The target is a carbon monoxide dehydrogenase from Candidatus Marsarchaeota group 1, or possibly one domain of it. Its binding site brings together strands, loops and a helical stretch, with hydrophobic side chains bordered by polar ones.

Target sequence: MEITGSYTVSQDISTVISLSSDMTKIAPCLKGVTQVEKLTPENLIGRIKVSVGIVKGTFDLNATVKKLSEDSIELMLILKGTLGTAEGIIVVKASNLQGKTQLTWKGDVELKGLAANIGKSLVEQVSNSLVEEIYKCLFR

The starting binder is an 81-residue minibinder: SELTEEEADELYGMVKHLIKKVKKMKGKDKKDLLSHLNKLEKYYKIVAEGNSEAFSKDEKKEMKEELKKLEKALEKVKKSQ

The predicted pose of the binder on its target:
């Protein structure tokens, strides 16, 4: 299932990519992380509490980030919980927009269990909320 | 393993959402899906409220099987779309 979103910040592309390709910077900005088992610049293993619309629950989280280019990053997420499993690959691209940096992302999300039935609109809402909160926190 | 109150609340919320979606469906599968969903909704609500002791060991096992039947029925409907 494909998801897309966008967000705009005032920092330049190099700053945005540098901070958002480092999991040690991203992890404090992942809303709902309740336990951290492992944290490196590339990887986070822990637990996350999600509450977006009717989607609520605590999930085991394995998150990986890497820089793809000078203007893009890849975020990979595996969430496991009572509602099922979500596996996502999200590519975030940064571009100049009228002196600001526009972030656009495209993700592929695979769902198993009851979660596979929540529909694209709600999956986008949950996914976009997660990504937007990261950048909102990084670049208040 | 035993269903916690928090897990039951998560499942209750999802089941309520699915009931709303299935009620809008047409076709032969609607009635069967609602039957599974209505049983699970009642069960998860009571467990989420801290009243899991209202159910026997056999009844809890039956509800685990009911969830499996729902998942199979939902998968079948998705394949036919």
């Amino acid at each position: 299932m494909e998801i897309t979103g966008s967000y705009t910040v005032s920092q330049d592309i190099s700053t945005v990519i540098s901070l958002s390709s480092d999991m040690t910077k991203i992890a404090p900005c992942l809303k709902g992380v309740t336990q951290v088992e492992k944290l490196t610049p590339e990887n986070l293993i822990g637990r996350i509490k999600v509450s977006v619309g009717i989607v609520k629950g605590t999930f085991d989280l394995n998150a990986t980030v890497k820089k793809l280019s000078e203007d893009s990053i890849e975020l990979m997420l595996i969430l496991k919980g009572t509602l099922g499993t979500a596996e996502g690959i999200i590519v975030v691209k940064a571009s100049n927009l009228q002196g600001k940096t526009q972030l656009t992302w495209k993700g592929d999300v695979e769902l198993k269990g009851l979660a596979a039935n929540i529909g694209k609109s709600l999956v986008e809402q949950v996914s976009n909320s997660l990504v937007e909160e990261i950048y909102k926190c990084l670049f208040r | 393993s035993e269903l916690t109150e928090e897990e039951a609340d998560e499942l209750y919320g999802m089941v309520k959402h699915l009931i709303k979606k299935v009620k809008k469906m047409k076709g032969k599968d609607k009635k069967d899906l609602l039957s599974h969903l209505n049983k699970l909704e009642k069960y998860y609500k009571i467990v989420a409220e801290g009243n899991s002791e209202a159910f026997s060991k056999d009844e809890k096992k039956e509800m685990k099987e009911e969830l499996k039947k729902l998942e199979k029925a939902l998968e079948k409907v998705k394949k036919s779309q």

Every structure and binding outcome here comes from prediction, and none has been measured.

The binder engages through helices 1 and 3. On helix 1, E6, D9 and E10 meet the target's K56–T58 strand, while E7 and L11 rest on its T82. Binder M14 sits among target I54, L83, L114 and I118, with H17 also against I54 and K21 hydrogen-bonded to the N117 backbone. From helix 3, L67, L74 and K78 reach target L114, N117 and A116, respectively.

We begin with E10W, which would seem to leave predicted affinity for the target far lower. The binder's glutamate lies against target G57 and hydrogen-bonds to T82 and the T58 backbone. With tryptophan there is no reliable binding pose, probably because the bulky ring can neither fit that space nor reproduce those bonds. The starting sequence remains the working design.

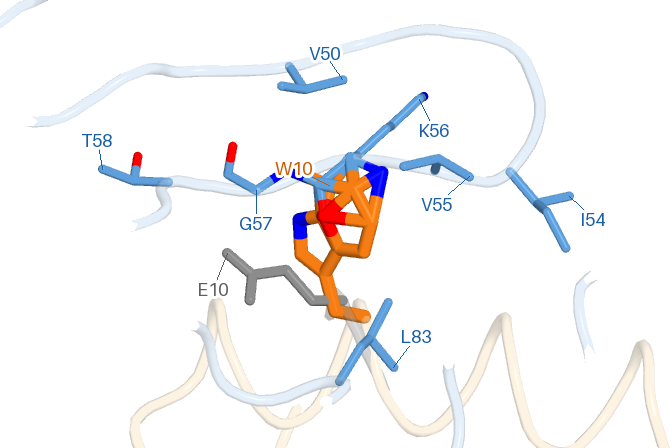
E10W near target K56, G57 and T58, with the old side chain gray, the new one orange and target residues blue. Dashes in these pictures mark polar contacts in a single prediction; the text goes by what most predictions agree on, which may be fewer bonds.

Following E6D, predicted binding is essentially unaltered. The shorter acid on helix 1 gives up the hydrogen bond to target T58 and finds no lasting replacement, so that bond appears dispensable. E6 stays.

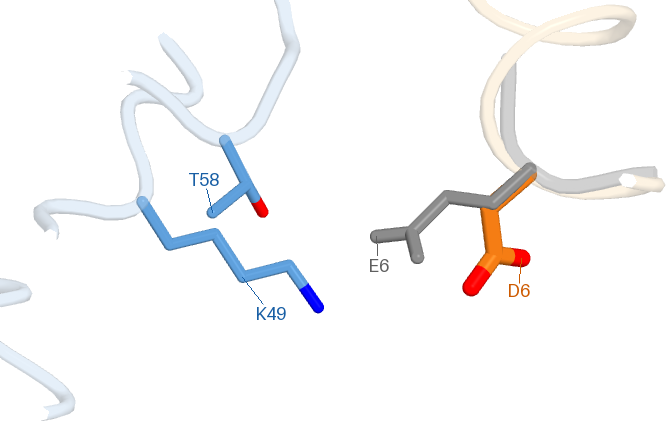
E6D beside target K49 and T58.

With E10S+L11Y+L18S, the modelled complex is likely far looser than with the working design, and no convincing pose emerges. These substitutions shorten the strand-binding glutamate, enlarge the leucine on target T82, and make polar a leucine that grazes L114 and N117. Their effects cannot be separated, and none is kept.

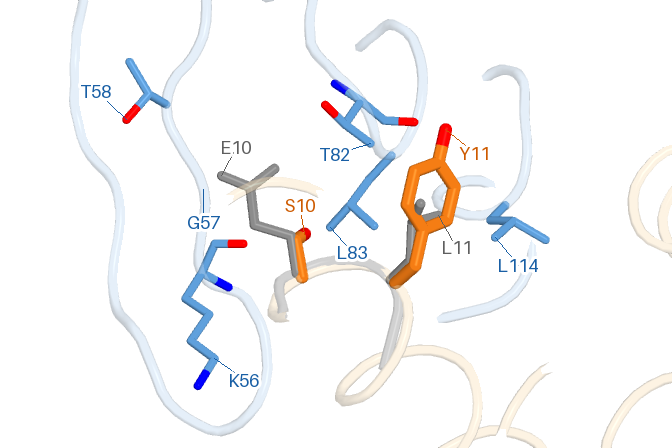
E10S and L11Y laid onto the earlier pose, near target T58, T82 and L83.

E10F+L11N+E71K is predicted to make a much poorer binder, without a dependable pose. It reverses a charge on helix 3 near target G113 and L114, puts a polar group where L11 meets T82, and again removes the E10 carboxylate. That last change may suffice, judging by E10W, but is not isolated here. The set is dropped.

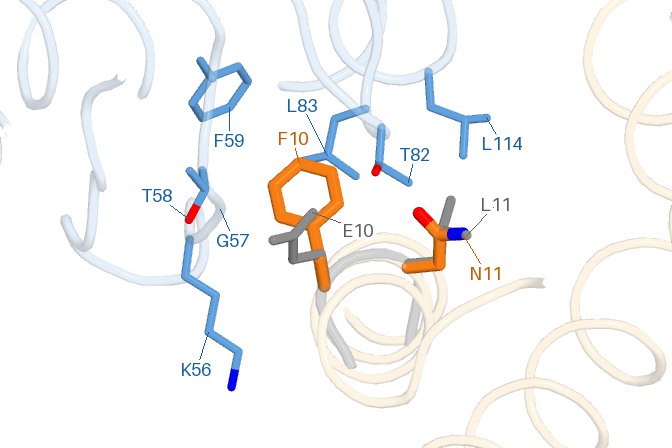
E10F and L11N laid onto the earlier pose, near target G57, T58 and T82.

In the next round, K16L appears to raise predicted affinity greatly. The lysine on helix 1 has no persistent target contact, and leucine only brushes I54. Elsewhere, though, binder L11 gains target L83, and M14 and H17 both gain V55. Leucine favors helices and suits a hydrophobic neighbor, so it may help the whole helix seat more closely. This becomes the working design.

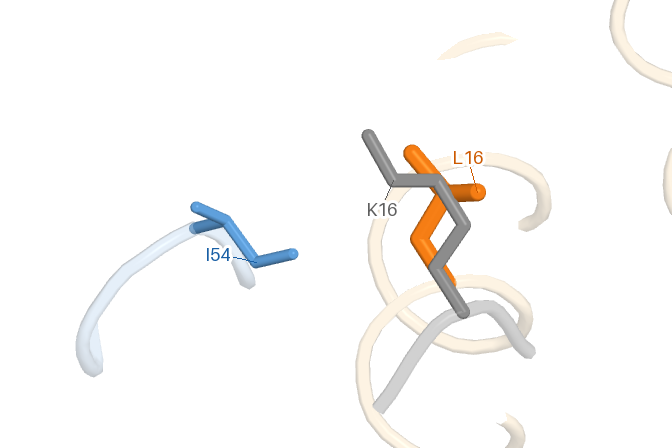
K16L beside target I54.

After L74M, modelled binding is about the same. Methionine on helix 3 rests against target N117 as leucine does, and binder E10 picks up contact with K56. Either hydrophobic side chain seems adequate, and L74 stays.

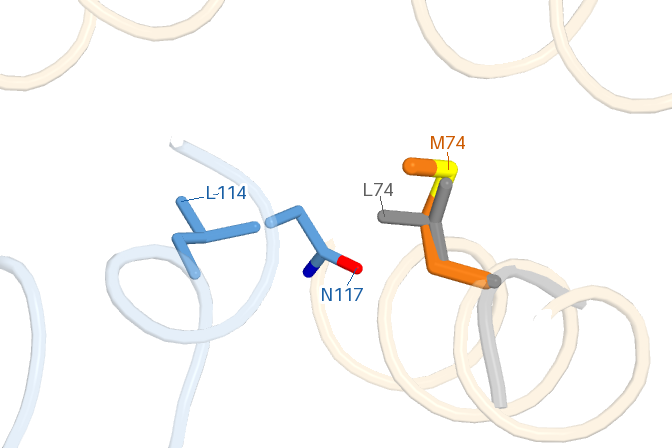
L74M near target L114 and N117.

The complex bearing L67I is expected to be about as tight as that of the working design. Both isomers pack against target L114 from helix 3, suggesting that this contact tolerates a change in branching. L67 is retained.

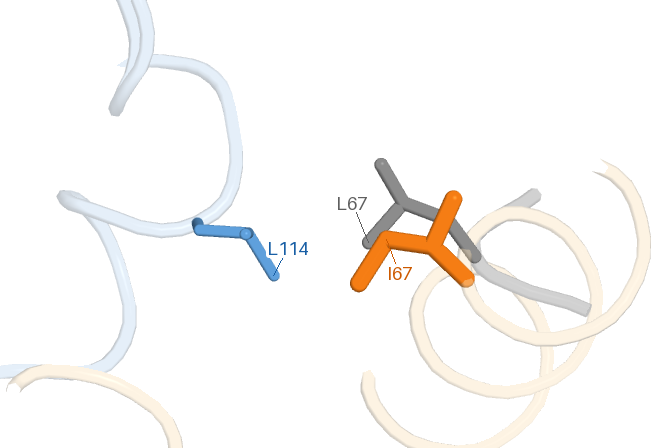
L67I beside target L114.

Against the working design, D9Y is predicted to bind much more weakly. Aspartate forms a salt bridge with target K56, which the uncharged tyrosine merely skims. The recently gained contacts with L83 and V55 also disappear, as though helix 1 has lost its closer seating. D9 stays.

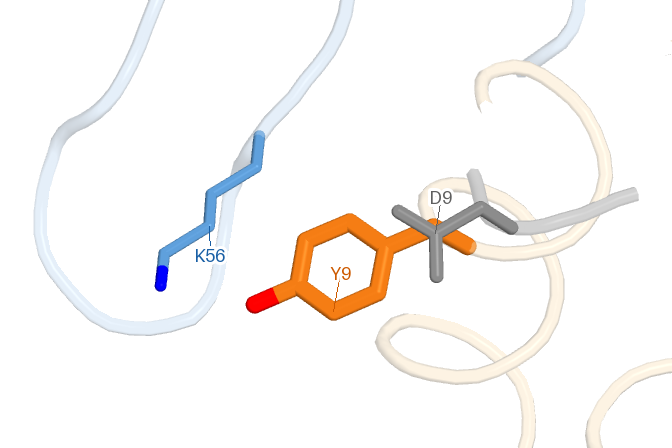
D9Y beside target K56.

G13M would seem to leave predicted affinity sharply lower. The binder's glycine lies just within reach of target I54 and V55, and methionine only grazes I54. Although E10 gains K56, the D9 salt bridge goes, along with L11 against L83 and M14 against V55. I suspect that a large side chain here props helix 1 away from the target. Glycine is kept.

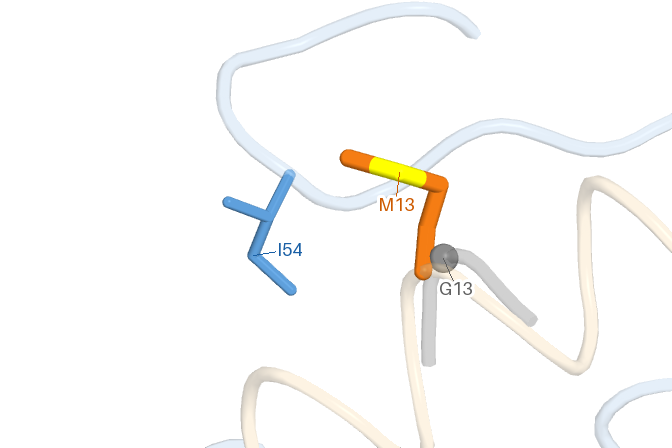
G13M beside target I54.

Following M14I, predicted binding is reduced. Isoleucine keeps target L83, L114 and I118 but misses V55, and new contacts from binder E7 and E10 do not compensate. The longer, more flexible methionine probably spans this hydrophobic patch better, and it stays.

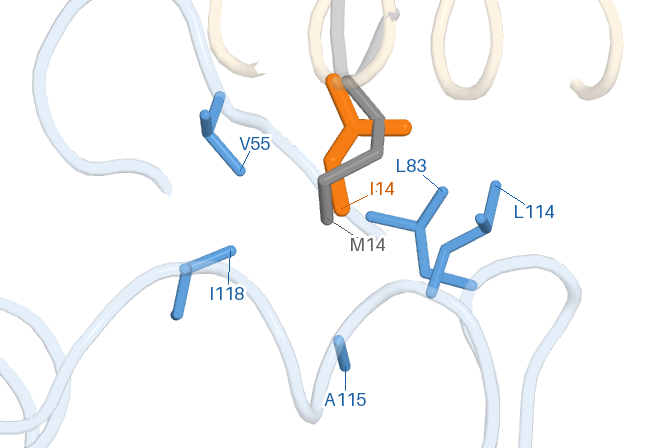
M14I among target V55, L83, L114 and I118.

With K21S, the modelled complex is likely about as tight as before. Serine loses the lysine's hydrogen bond to the target's N117 backbone, while binder L16 settles against I54. The bond may be worth little, or the new packing may offset it. K21 is retained.

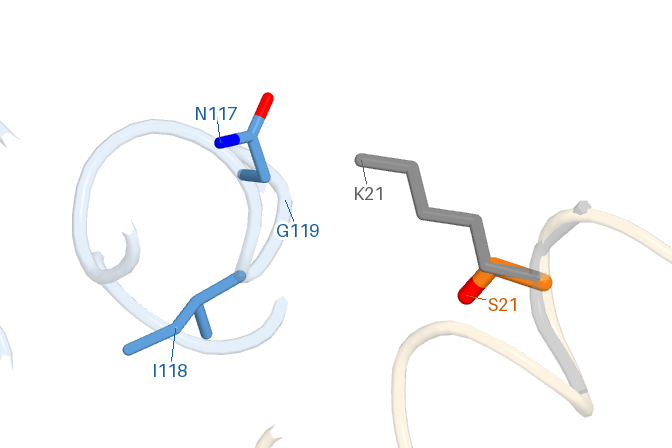
K21S near target N117, I118 and G119.

L11E+K21E+E71K is predicted to leave a far poorer binder, with no credible pose. It places a charge where L11 meets target T82 and L83, and reverses charges near N117 and L114. Burying a carboxylate would be costly, but the round cannot single out a cause. All three are discarded.

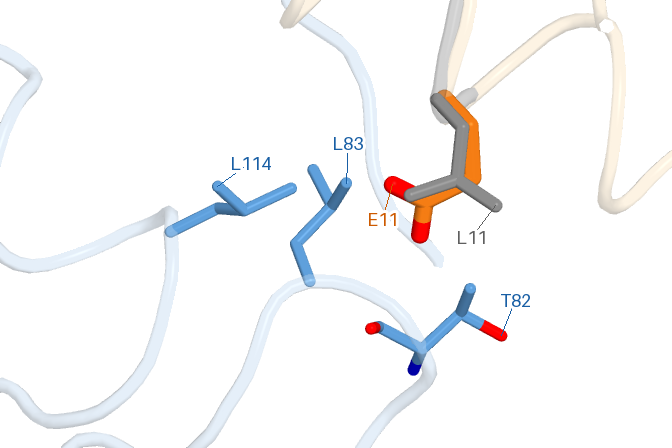
L11E laid onto the earlier pose, near target T82, L83 and L114.

It would seem that E71Q leaves computed affinity where it was. Glutamate barely reaches target L114, and glutamine makes similarly faint contact with L114 and G113. Curiously, the salt bridge from binder D9 to K56 also disappears without evident cost. The working design is unchanged.

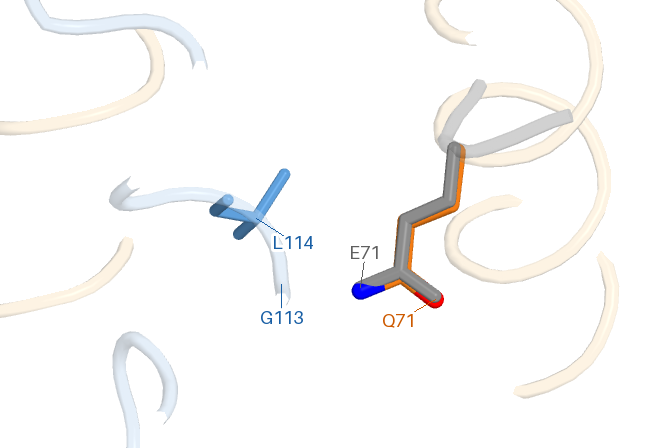
E71Q near target G113 and L114.

Following D9A, computed binding is greatly reduced. Alanine loses touch with target K56, and the same L83 and V55 contacts vanish as with D9Y. Since both small and large replacements fare badly, aspartate itself seems to matter. Given E71Q, its role may be to position helix 1 as much as to hold one salt bridge. D9 stays.

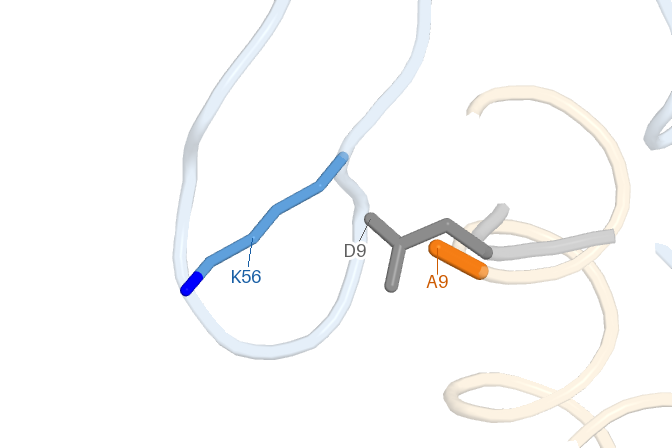
D9A beside target K56.

The complex bearing L11V+K21L+L74Q is expected to be much looser, and its pose is unresolved. Valine shortens the side chain against target T82 and L83, leucine cannot make the lysine's hydrogen bond to N117, and glutamine makes another N117 contact polar. Any of these could contribute, and none is carried forward.

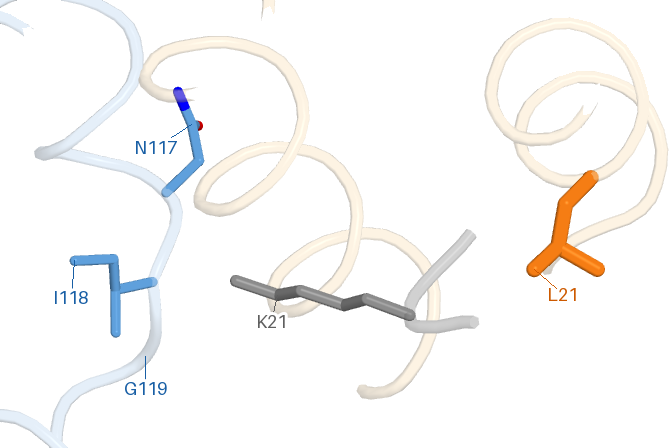
K21L laid onto the earlier pose, near target N117, I118 and G119.

H17F is predicted to make a better binder. By now the histidine on helix 1 contacts target I54, V55 and I118 and hydrogen-bonds to the I118 backbone. Phenylalanine gives up that bond, keeps all three packing partners and adds L122. In such hydrophobic surroundings, a larger nonpolar ring is apparently worth more than the bond. It joins the working design.

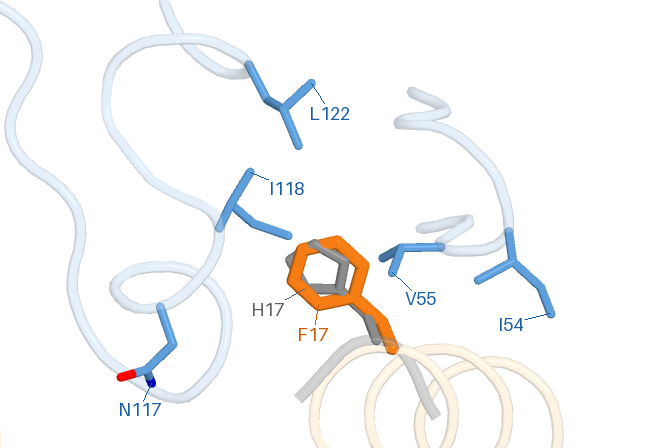
H17F among target I54, V55, I118 and L122.

E71D+A73K+K78R, all on helix 3, would seem to leave predicted affinity higher. D71 packs against target G113, whereas glutamate only skimmed L114. K78 has by this stage only glancing contact with A116 and N117, while arginine lies against both and hydrogen-bonds to N117. Position 73 has no stable target contact either way, and binder E10 adds packing against T58. The contacts at 71 and 78 plausibly explain the gain, though no substitution is isolated. All three enter the working design.

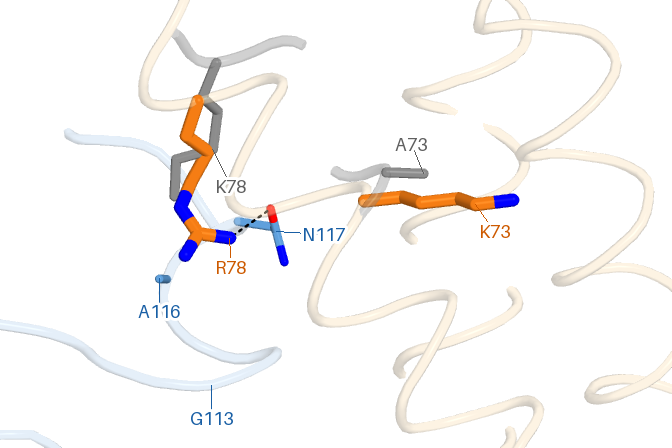
K78R and A73K, with target G113, A116 and N117.

Following L18N+D71T+L74S, predicted binding is much reduced. Both binder leucines pack against target N117, and both polar replacements hydrogen-bond to it, with N18 also retaining packing. However, T71 only brushes G113 and L114, and binder E7 and R78 lose their packing on T82 and N117, although L70 gains L114. The new bonds probably fail to repay the lost hydrophobic bulk and packing, but the individual costs are unknown. The set is dropped.

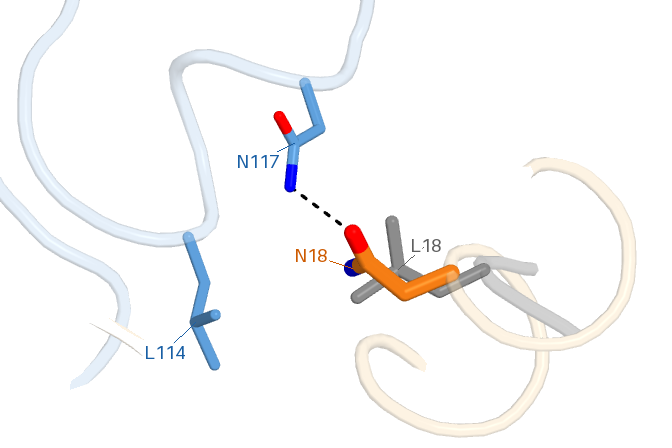
L18N near target L114 and N117.

The best design overall carries K16L+H17F+E71D+A73K+K78R. It is predicted to bind far better than the start, with a confidently modelled interface.

Final sequence: SELTEEEADELYGMVLFLIKKVKKMKGKDKKDLLSHLNKLEKYYKIVAEGNSEAFSKDEKKEMKEELKKLDKKLEKVRKSQ

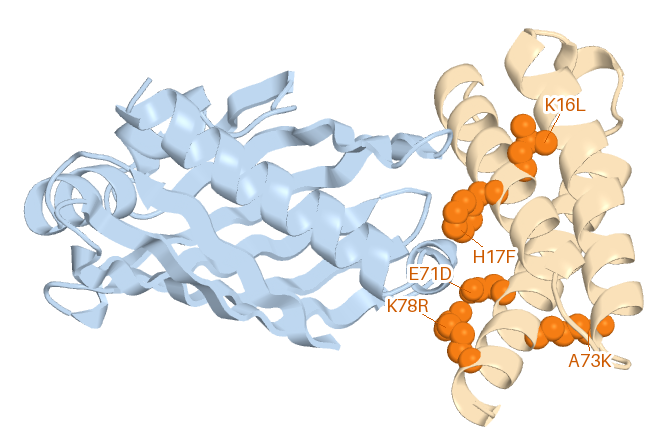
The final complex, with the target pale blue, the binder pale orange and side chains that differ from the start as orange spheres.

For this target, the predictions favor a binder whose first helix lies close against the strand and the neighboring hydrophobic patch. That means acidic D9 and E10 toward target K56–T58, room left by glycine at 13, a flexible methionine at 14 among L83, L114 and I118, and phenylalanine at 17 spanning I54, V55, I118 and L122. Leucine is preferred to lysine at 16, despite little direct contact. L11 against T82 and L83 looks worth keeping, although it is only ever changed in combination.

On helix 3, the models favor hydrophobic side chains at 67 and 74, against target L114 and N117, and the set that includes D71 on G113 and R78 on A116 and N117. Positions 6 and 21 can each lose a hydrogen bond with little predicted effect. The changes to avoid are losing the acid at 9, adding bulk at 10 or 13, shortening and branching the side chain at 14 and, more tentatively, trading the leucines around N117 for polar residues merely to gain hydrogen bonds.